# Substitutions in a nanobody against an alpha/beta hydrolase

The target is an alpha/beta hydrolase from Pseudomonadota, or possibly one domain of it: MTTNVLIVPGYHGSGEAHWQSWLQARLPHARRVDGIDWETPALFDWAQAIILNLARSSAPTILVAHSFGCLASALAIAHRPQSVAGAILVAPADPERFGVSGTRDHSYPQADSIARFLPERRLEIRGLMVGSRNDPWMKLPHAHAWATRWGLSFHDAGAVGHINTDSGFGPWPWIEQLTEALGNRIIQQRPVTHWQHRSYRYDLINKPIGAQRLLYA

The starting binder is a 122-residue nanobody: QVQLQESGGGSVQPGGSLTLSCAASGYTFGIARTGWFRQAPGKENEGVAAISISGHKKTYADSVKGRFTISRDNAKDTVYLRMNSLKPEDTAIYYCASTTDLVFDWSGFQYWGQGTQVTVSS

Predicted structure:
């Protein structure tokens, strides 16, 4: 029995020199999420793509995400907790930098940030968030606060920029070892066998009866 | 709570065009898509088009592809359905609806407007 790894890049994707591409090549059960336009950081669209990718396998999955991919991964976990056994969220981007359609320009003060759409409760999975003291996309205390809210352990990686190719992160043995250790812990512990369906059931039950009948009954 | 109000319905000749508007208020956490449904006399409601809150993901029923275009203006919290090349079988009450489900499912829409009439006849 093996744990799948789903690699979730951030805004602009992750090129061949990026640590996520290196990690994907190292791990035999790793694949990259597909169905995302890497140039359009739209939270809900990315979370949908992650959920669809998770549905392709019945095996438990670890999400290994970077930057904006961390935000989309957290939302996907909240909507499909039974599909995700663990997560490693590296250098999350600050949600205040984004609106529902993409990045926010500082000249758009009226645009609402996506922060209000992110999970406000624990994700109920094993996981770690990795922060950087000088990340231009996220202040370290803010990253730590999100980790606490989501019930994730937090690792301060020091002053390592955005933890990408430009800040020197190609081959990264530490992330490989962490991913394998998390996978081993998941295999040794039984996956969550119960999933609460009330939120989905409430949404479906509260719909007008005509709508359900009309849509491919 | 989310409230949806349709406008822009009316009567047109076959081959004509109309644009429907859906003004939304009270958006809350979890709204993922807004869409249009229609119910013709004596028929069940059918999904017509849907658009994600981002505006980047659009879905159309086969019967309207190439003729109808869904769009949104987030500054106005309004979703539009531009209907071109209208046919008599497009005659229906058109409803705006929205959903919290991240995976698209026409059956998953939970908030509904009151409807607006579109009539296509010569």
């Amino acid at each position: 029995m093996t744990t799948n790894v789903l690699i979730v890049p951030g805004y602009h994707g992750s090129g061949e020199a990026h640590w996520q591409s290196w990690l994907q090549a190292r791990l035999p059960h790793a694949r990259r999420v597909d169905g995302i336009d890497w140039e359009t950081p739209a939270l809900f669209d990315w979370a949908q793509a992650i959920i669809l990718n998770l549905a392709r396998s019945s095996a438990p999955t670890i999400l290994v995400a970077h930057s904006f991919g961390c935000l989309a991964s957290a939302l996907a976990i909240a909507h499909r907790p039974q599909s995700v056994a663990g997560a490693i969220l590296v250098a999350p981007a600050d949600p205040e930098r984004f609106g529902v359609s993409g990045t926010r320009d500082h000249s758009y003060p009226q645009a609402d940030s996506i922060a209000r759409f992110l999970p406000e409760r624990r994700l109920e999975i094993r996981g770690l968030m990795v922060g950087s003291r000088n990340d231009p996309w996220m202040k370290l205390p803010h990253a730590h606060a999100w980790a606490t809210r989501w019930g994730l352990s937090f690792h301060d990686a020091g002053a390592v920029g955005h933890i990408n190719t430009d800040s020197g992160f190609g081959p990264w043995p530490w992330i490989e070892q962490l991913t394998e250790a998390l996978g081993n812990r998941i295999i040794q512990q039984r996956p969550v066998t119960h999933w609460q369906h009330r939120s989905y059931r409430y949404d479906l039950i509260n719909k007008p009866i005509g709508a359900q009948r009309l849509l491919y009954a | 709570q989310v409230q949806l109000q349709e406008s822009g319905g009316g009567s047109v000749q076959p081959g004509g065009s109309l644009t429907l508007s859906c003004a939304a208020s009270g958006y809350t956490f979890g709204i993922a898509r807004t869409g249009w449904f229609r119910q013709a006399p004596g028929k069940e409601n059918e999904g017509v088009a849907a658009i994600s809150i981002s505006g980047h993901k659009k879905t159309y029923a086969d019967s309207v592809k190439g003729r109808f275009t869904i769009s949104r203006d987030n500054a106005k919290d309004t979703v539009y359905l531009r209907m071109n090349s209208l046919k008599p079988e497009d005659t229906a009450i058109y409803y705006c609806a929205s959903t919290t489900d991240l995976v698209f499912d026409w059956s998953g829409f939970q908030y509904w407007g009151q409807g607006t009439q579109v009539t296509v006849s010569s």

The site is largely helical. The target's Phe44, Ile51, Leu52, Leu75 and His79 offer a mostly nonpolar surface to the nanobody's CDR3 loop. CDR2 hydrogen-bonds to target Asp45 and Ser101, while CDR1 reaches target Gln48, Arg116 and Phe117.

Every structure and binding outcome here is computed, and none is measured. Numbering runs sequentially along each chain, without an antibody scheme. Each mutant is made from, and compared with, the best binder so far: the working design.

## Phe29Tyr, Ser107Thr and Phe109Asn

With these substitutions, predicted binding holds about steady, and the working design stays as it is. Binder Phe29 rests against target Arg116 and Phe117, which tyrosine only grazes. The nanobody shifts, bringing its Ile31 onto target Phe117 and moving its Arg33 hydrogen bond from target Gln48 to the Leu215 backbone. Gains and losses may roughly cancel.

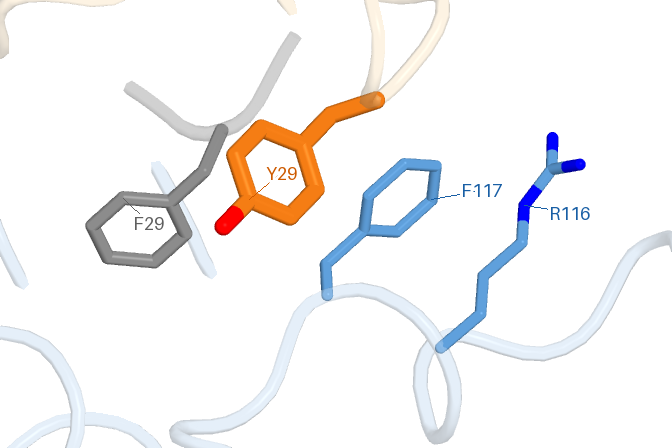
Phe29Tyr near target Arg116 and Phe117, with the old binder laid onto the new pose, the old side chain gray, the new one orange and target residues blue. Here and below, any dashes link polar atoms that lie close in one sampled model; the text counts only contacts that most of the models share.

## Leu102Val, Val103Tyr and Phe109Asp

This mutant is predicted to be a far looser binder, with no reliable pose. In CDR3, Leu102 normally nestles among target Phe44, Ile51, Leu75 and His79, and Val103 lies against target Ile51 and Leu52. Shortening one side chain while enlarging its neighbour plausibly spoils that fit.

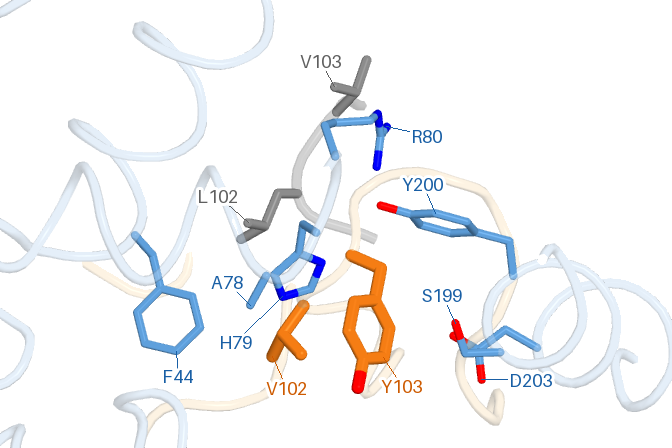
Leu102Val and Val103Tyr laid onto the earlier pose, near target Phe44, His79 and Arg80.

## Gly30Trp, Ile53Tyr and His56Tyr

Computed affinity decreases sharply, and the binder's placement becomes uncertain. Binder Gly30 and Ile53 sit by target Phe44, and binder His56 hydrogen-bonds to the target's Ser101 backbone. Larger aromatic side chains at all three positions may simply lack room.

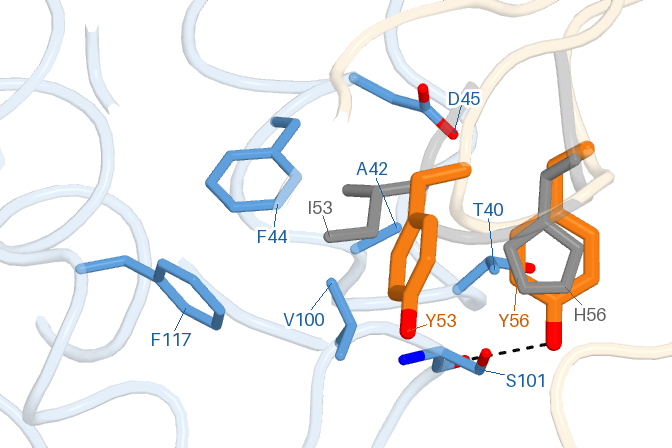
His56Tyr and Ile53Tyr with target Thr40, Phe44, Val100 and Ser101.

## Ile53Ala, Lys57Gln and Asp105Arg

Carrying these substitutions, the binder improves in predicted binding and becomes the working design. In CDR2, Gln57 keeps lysine's contact with target Asp45, and its amide adds a hydrogen bond to target Gln48. The smaller Ala53 largely withdraws from target Phe44 and Val100, while binder position 105 has no lasting contact before or after.

The pose adjusts too. Binder Thr28 and Ile31 take over from Phe29 on target Phe117, Ile31 also meets target Phe44, and binder Asp101 loses its salt bridge to target Arg80. The new hydrogen bond, the repacking or both could explain the gain.

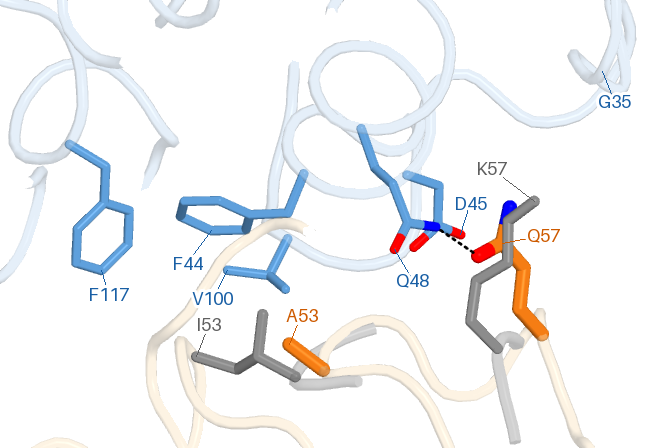
Lys57Gln and Ile53Ala with target Phe44, Asp45, Gln48 and Val100.

## Gly30Arg and Gln57Ala

When you put this pair into the binder, modelled affinity falls. Arg30 reaches beyond glycine to form a salt bridge with target Asp112, but also approaches the target's positively charged Arg116. Ala57 cannot keep the hydrogen bond to target Gln48. That loss and the repulsion probably outweigh the new bridge.

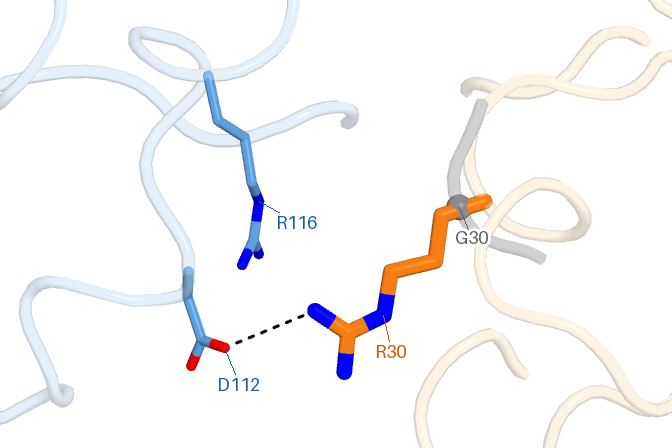
Gly30Arg with target Asp112 and Arg116.

## Thr28Arg and Gly30Ile

If these substitutions are made, the binder is expected to bind better, so both are carried forward. Where glycine only brushed the surface, Ile30 sets a hydrophobic side chain against target Val100. Arg28 touches target Phe117 less than threonine did, which makes isoleucine the likelier contributor, though neither is tested alone.

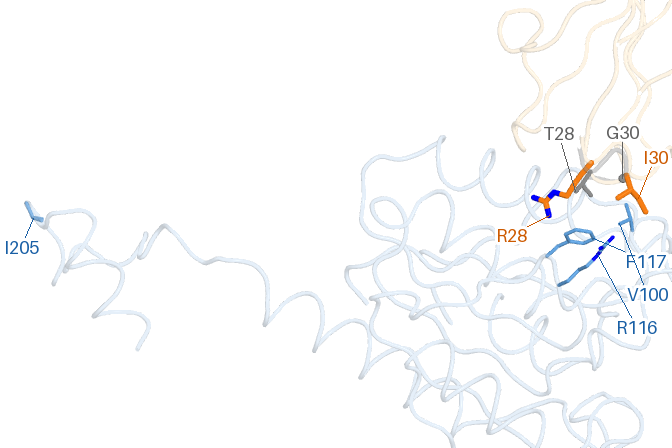
Thr28Arg and Gly30Ile with target Val100, Arg116 and Phe117.

## Arg33Asn and Gln57Tyr

With this pair, predicted binding drops steeply. Binder Arg33 and Gln57 both hydrogen-bond to target Gln48, and neither replacement does. Asparagine seems too short to reach, while tyrosine keeps the packing against target Asp45 without the bond. This suggests that Gln48 needs polar partners.

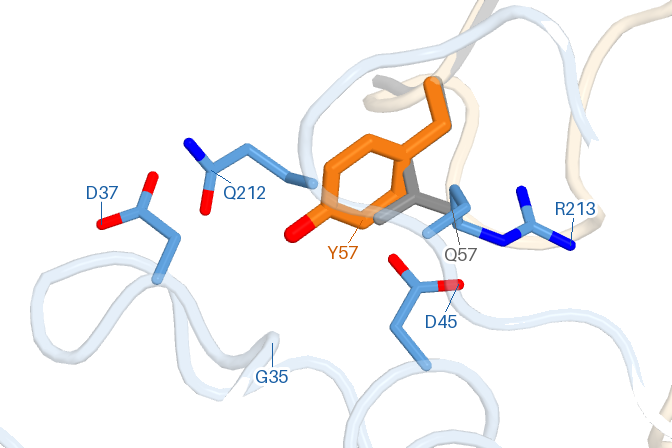
Gln57Tyr near target Gly35, Asp37 and Asp45, with the old binder laid onto the new pose.

## Leu102Phe and Phe104His

The resulting mutant is modelled as a much looser binder. Locally it looks well connected: Phe102 keeps leucine's partners, adds target Ala47 and Gln48, and makes a backbone hydrogen bond to target Arg80. Binder position 104 trades its backbone hydrogen bond to target Gln48 for contact with Leu52.

However, the nanobody moves, breaking the bonds from its Arg33 to target Gln48 and from its Ser54 backbone to target Ser101. Accommodating the larger ring may cost more elsewhere than it gains locally.

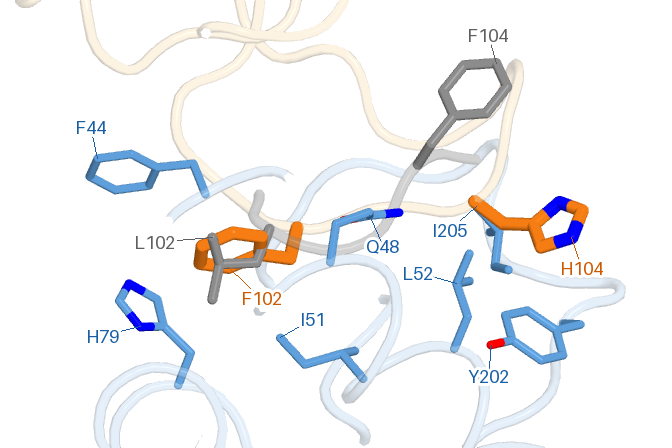
Leu102Phe and Phe104His near target Phe44, Gln48, Leu52 and His79, with the old binder laid onto the new pose.

## Arg28Asn, Leu102Ile and Phe104Pro

This mutant's predicted affinity decreases greatly, and no dependable pose emerges. Binder Phe104 uses its backbone to hydrogen-bond to target Gln48. Proline lacks a backbone NH and restricts loop shape, making it a reasonable suspect, although its effect cannot be separated from the other two substitutions.

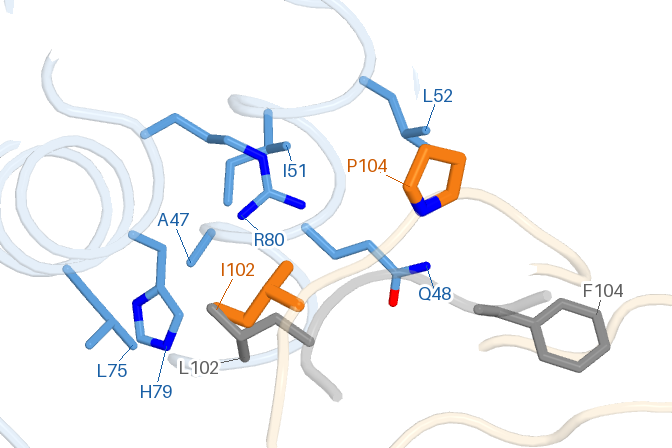
Leu102Ile and Phe104Pro with target Gln48, Ile51, Leu75 and His79.

## Arg33Ile and His56Tyr

Carrying these two, the binder is severely impaired in computed binding. Tyr56 reproduces histidine's contacts with target Thr40 and Ser101, hydrogen bond included. The nonpolar Ile33 loses arginine's bond to target Gln48, which is the more evident explanation.

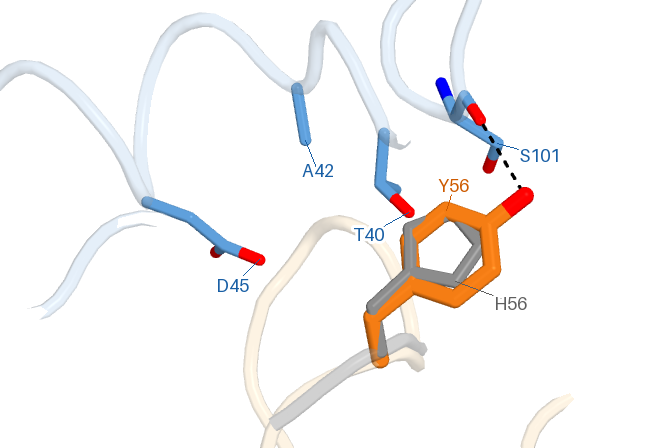
His56Tyr with target Thr40, Ala42, Asp45 and Ser101.

## Arg28Lys, Ser52Thr and Ser54Arg

When these go into the binder, predicted affinity falls a long way and the pose is unresolved. Both CDR2 serines hydrogen-bond to target Asp45, and the Ser54 backbone also bonds to target Ser101. Arginine might seem a good match for aspartate, but it is probably too bulky for a place occupied by a small hydroxyl.

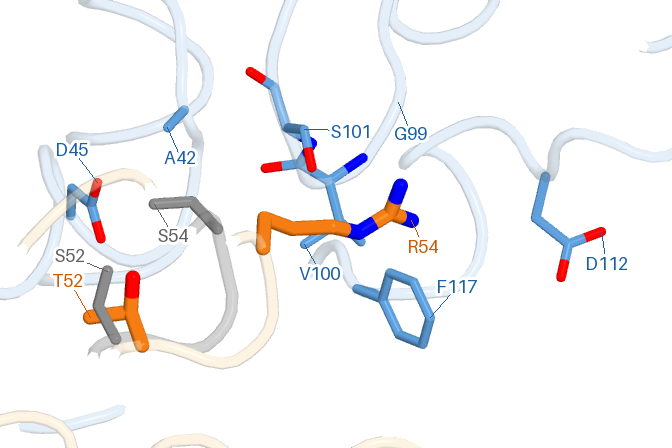
Ser54Arg and Ser52Thr laid onto the earlier pose, near target Asp45, Val100 and Ser101.

## Ile30Ser and Gln57Lys

With this pair in place, the binder is expected to bind far worse. The small, polar Ser30 gives up most of the contact with target Val100. Lys57 finds the target's Gly35 backbone but lets go of Gln48. Features of both earlier gains thus disappear together.

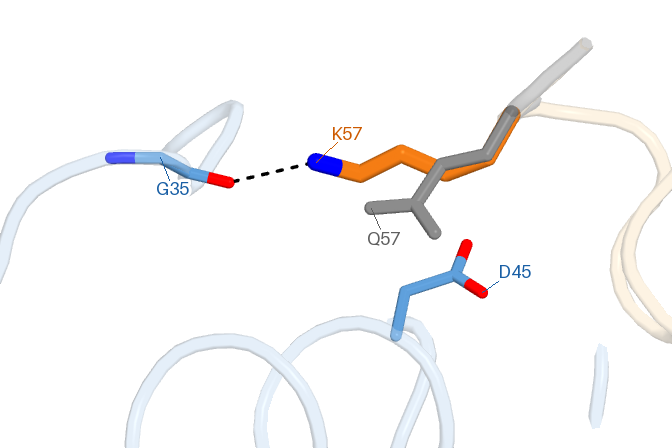
Gln57Lys near target Gly35 and Asp45, with the old binder laid onto the new pose.

## Ile31Leu and Val103Ile

Modelled binding drops heavily with these substitutions, conservative as they are. Leu31 stays on target Phe117 but loses Phe44, which binder Ala53 picks up as the pose shifts. Ile103 retains target Ile51 and Leu52 and adds Gln48. The contacts hardly explain so large a loss, though exact side-chain shape may matter.

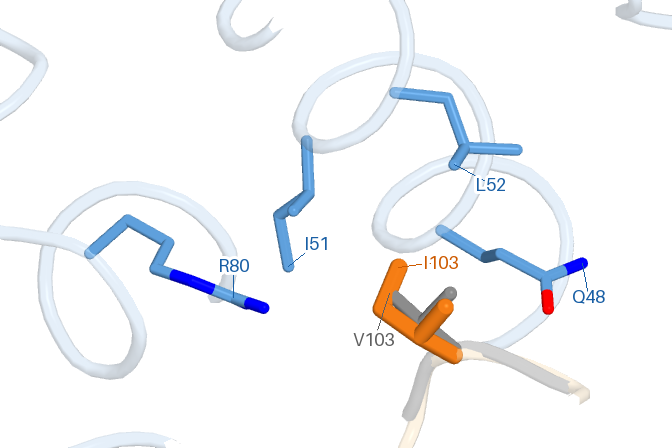
Val103Ile near target Gln48, Ile51 and Leu52, with the old binder laid onto the new pose.

## Ser52Asp and Leu102Phe

This mutant is a far weaker binder in the prediction, and it cannot be placed with confidence. Asp52 replaces a hydrogen-bond donor to target Asp45 with a negative charge, inviting repulsion. Phenylalanine at binder position 102 again accompanies a large loss, so either could be responsible.

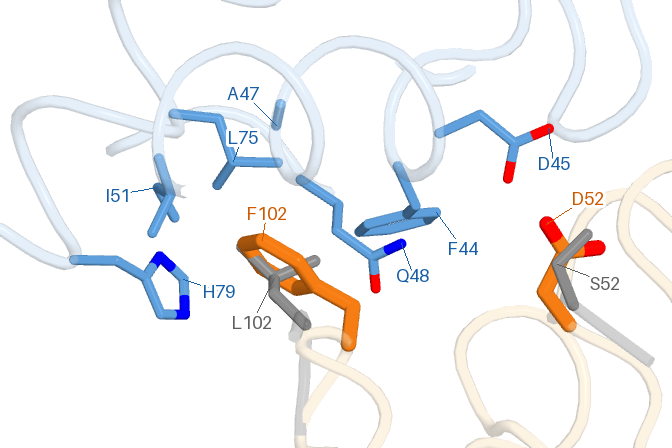
Leu102Phe and Ser52Asp with target Phe44, Asp45, Ile51 and His79.

## Leu102Asn and Phe104Thr

Computed affinity decreases sharply, again without a trustworthy pose. Asparagine is close to leucine in size, but its amide is a poor match for the target's oily Phe44, Ile51 and Leu75. Thr104 may also disturb the stretch of CDR3 backbone that bonds to target Gln48.

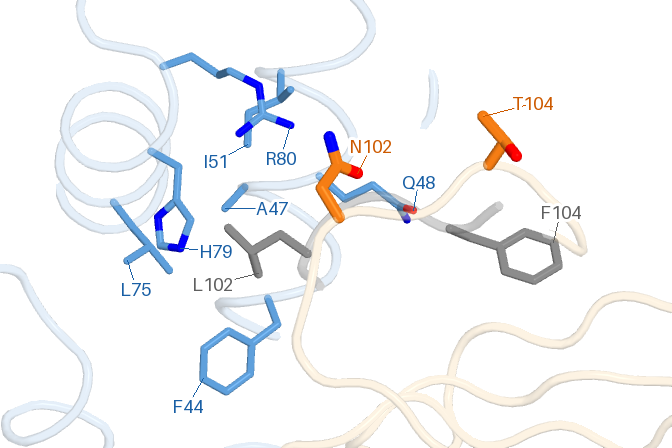
Leu102Asn and Phe104Thr laid onto the earlier pose, near target Phe44, Gln48, Ile51 and Leu75.

## Leu102Ile and Ser107Asp

Carrying this pair, the binder improves in modelled binding and becomes the working design. In an adjusted pose, Ile102 keeps target Phe44, Ile51, Leu75 and His79 and adds Ala47 and Gln48. Binder position 107 has no stable target contact with either side chain.

Isoleucine branches closer to the backbone than leucine, so it may fit more snugly without phenylalanine's bulk, though an indirect effect of Asp107 remains possible. The earlier loss involving Leu102Ile now looks more attributable to its companions.

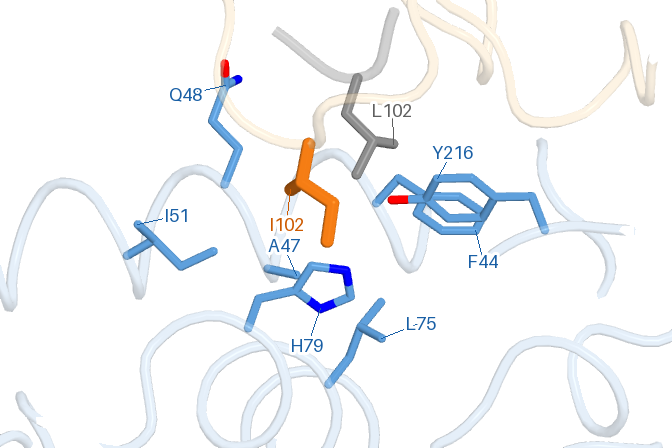
Leu102Ile with target Phe44, Ala47, Gln48, Ile51, Leu75 and His79.

## Arg33Leu, Ser52Gly and Thr100Ile

When you introduce these three, predicted affinity falls. Leu33 cannot supply arginine's hydrogen bond to target Gln48. Gly52 removes what is by now only a light touch on target Asp45, and binder position 100 makes no persistent contact either way. The missing arginine is again the likeliest cause.

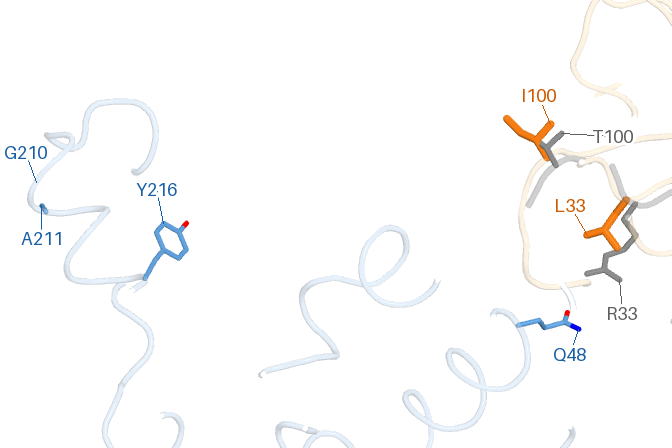
Thr100Ile and Arg33Leu with target Gln48, Gly210, Ala211 and Tyr216.

## The final design

The best design overall is: QVQLQESGGGSVQPGGSLTLSCAASGYRFIIARTGWFRQAPGKENEGVAAISASGHQKTYADSVKGRFTISRDNAKDTVYLRMNSLKPEDTAIYYCASTTDIVFRWDGFQYWGQGTQVTVSS

It carries Thr28Arg, Gly30Ile, Ile53Ala, Lys57Gln, Leu102Ile, Asp105Arg and Ser107Asp. It is predicted to bind far better than the starting nanobody, and its interface is modelled with confidence.

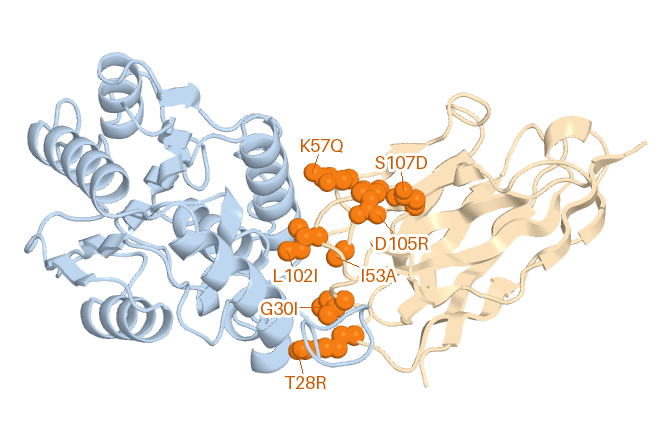
The final complex, with the target pale blue, the binder pale orange and side chains that differ from the start as orange spheres.

## What this target wants from a binder

The predictions favor compact hydrophobic side chains in two places. In CDR3, Ile102 sits among target Phe44, Ala47, Gln48, Ile51, Leu75 and His79, with Val103 against target Ile51 and Leu52. In CDR1, Ile30 and Ile31 cover target Val100, Phe44 and Phe117, and binder Arg28 also leans on Phe117.

They also favor hydrogen bonds to target Gln48, supplied by the binder's long Arg33, its Gln57 amide and its Phe104 backbone. Every mutant that replaces one of these residues has weaker predicted binding. In CDR2, the small Ser54 bonds to target Asp45 and Ser101, and His56 holds the target's Ser101 backbone.

The predictions disfavor aromatic or polar residues at binder position 102, shorter side chains at 33, proline at 104, and added bulk or negative charge facing target Asp45. Because the substitutions always come in groups, these preferences are inferences. Together they point toward closer hydrophobic packing that leaves the hydrogen bonds around target Gln48 intact.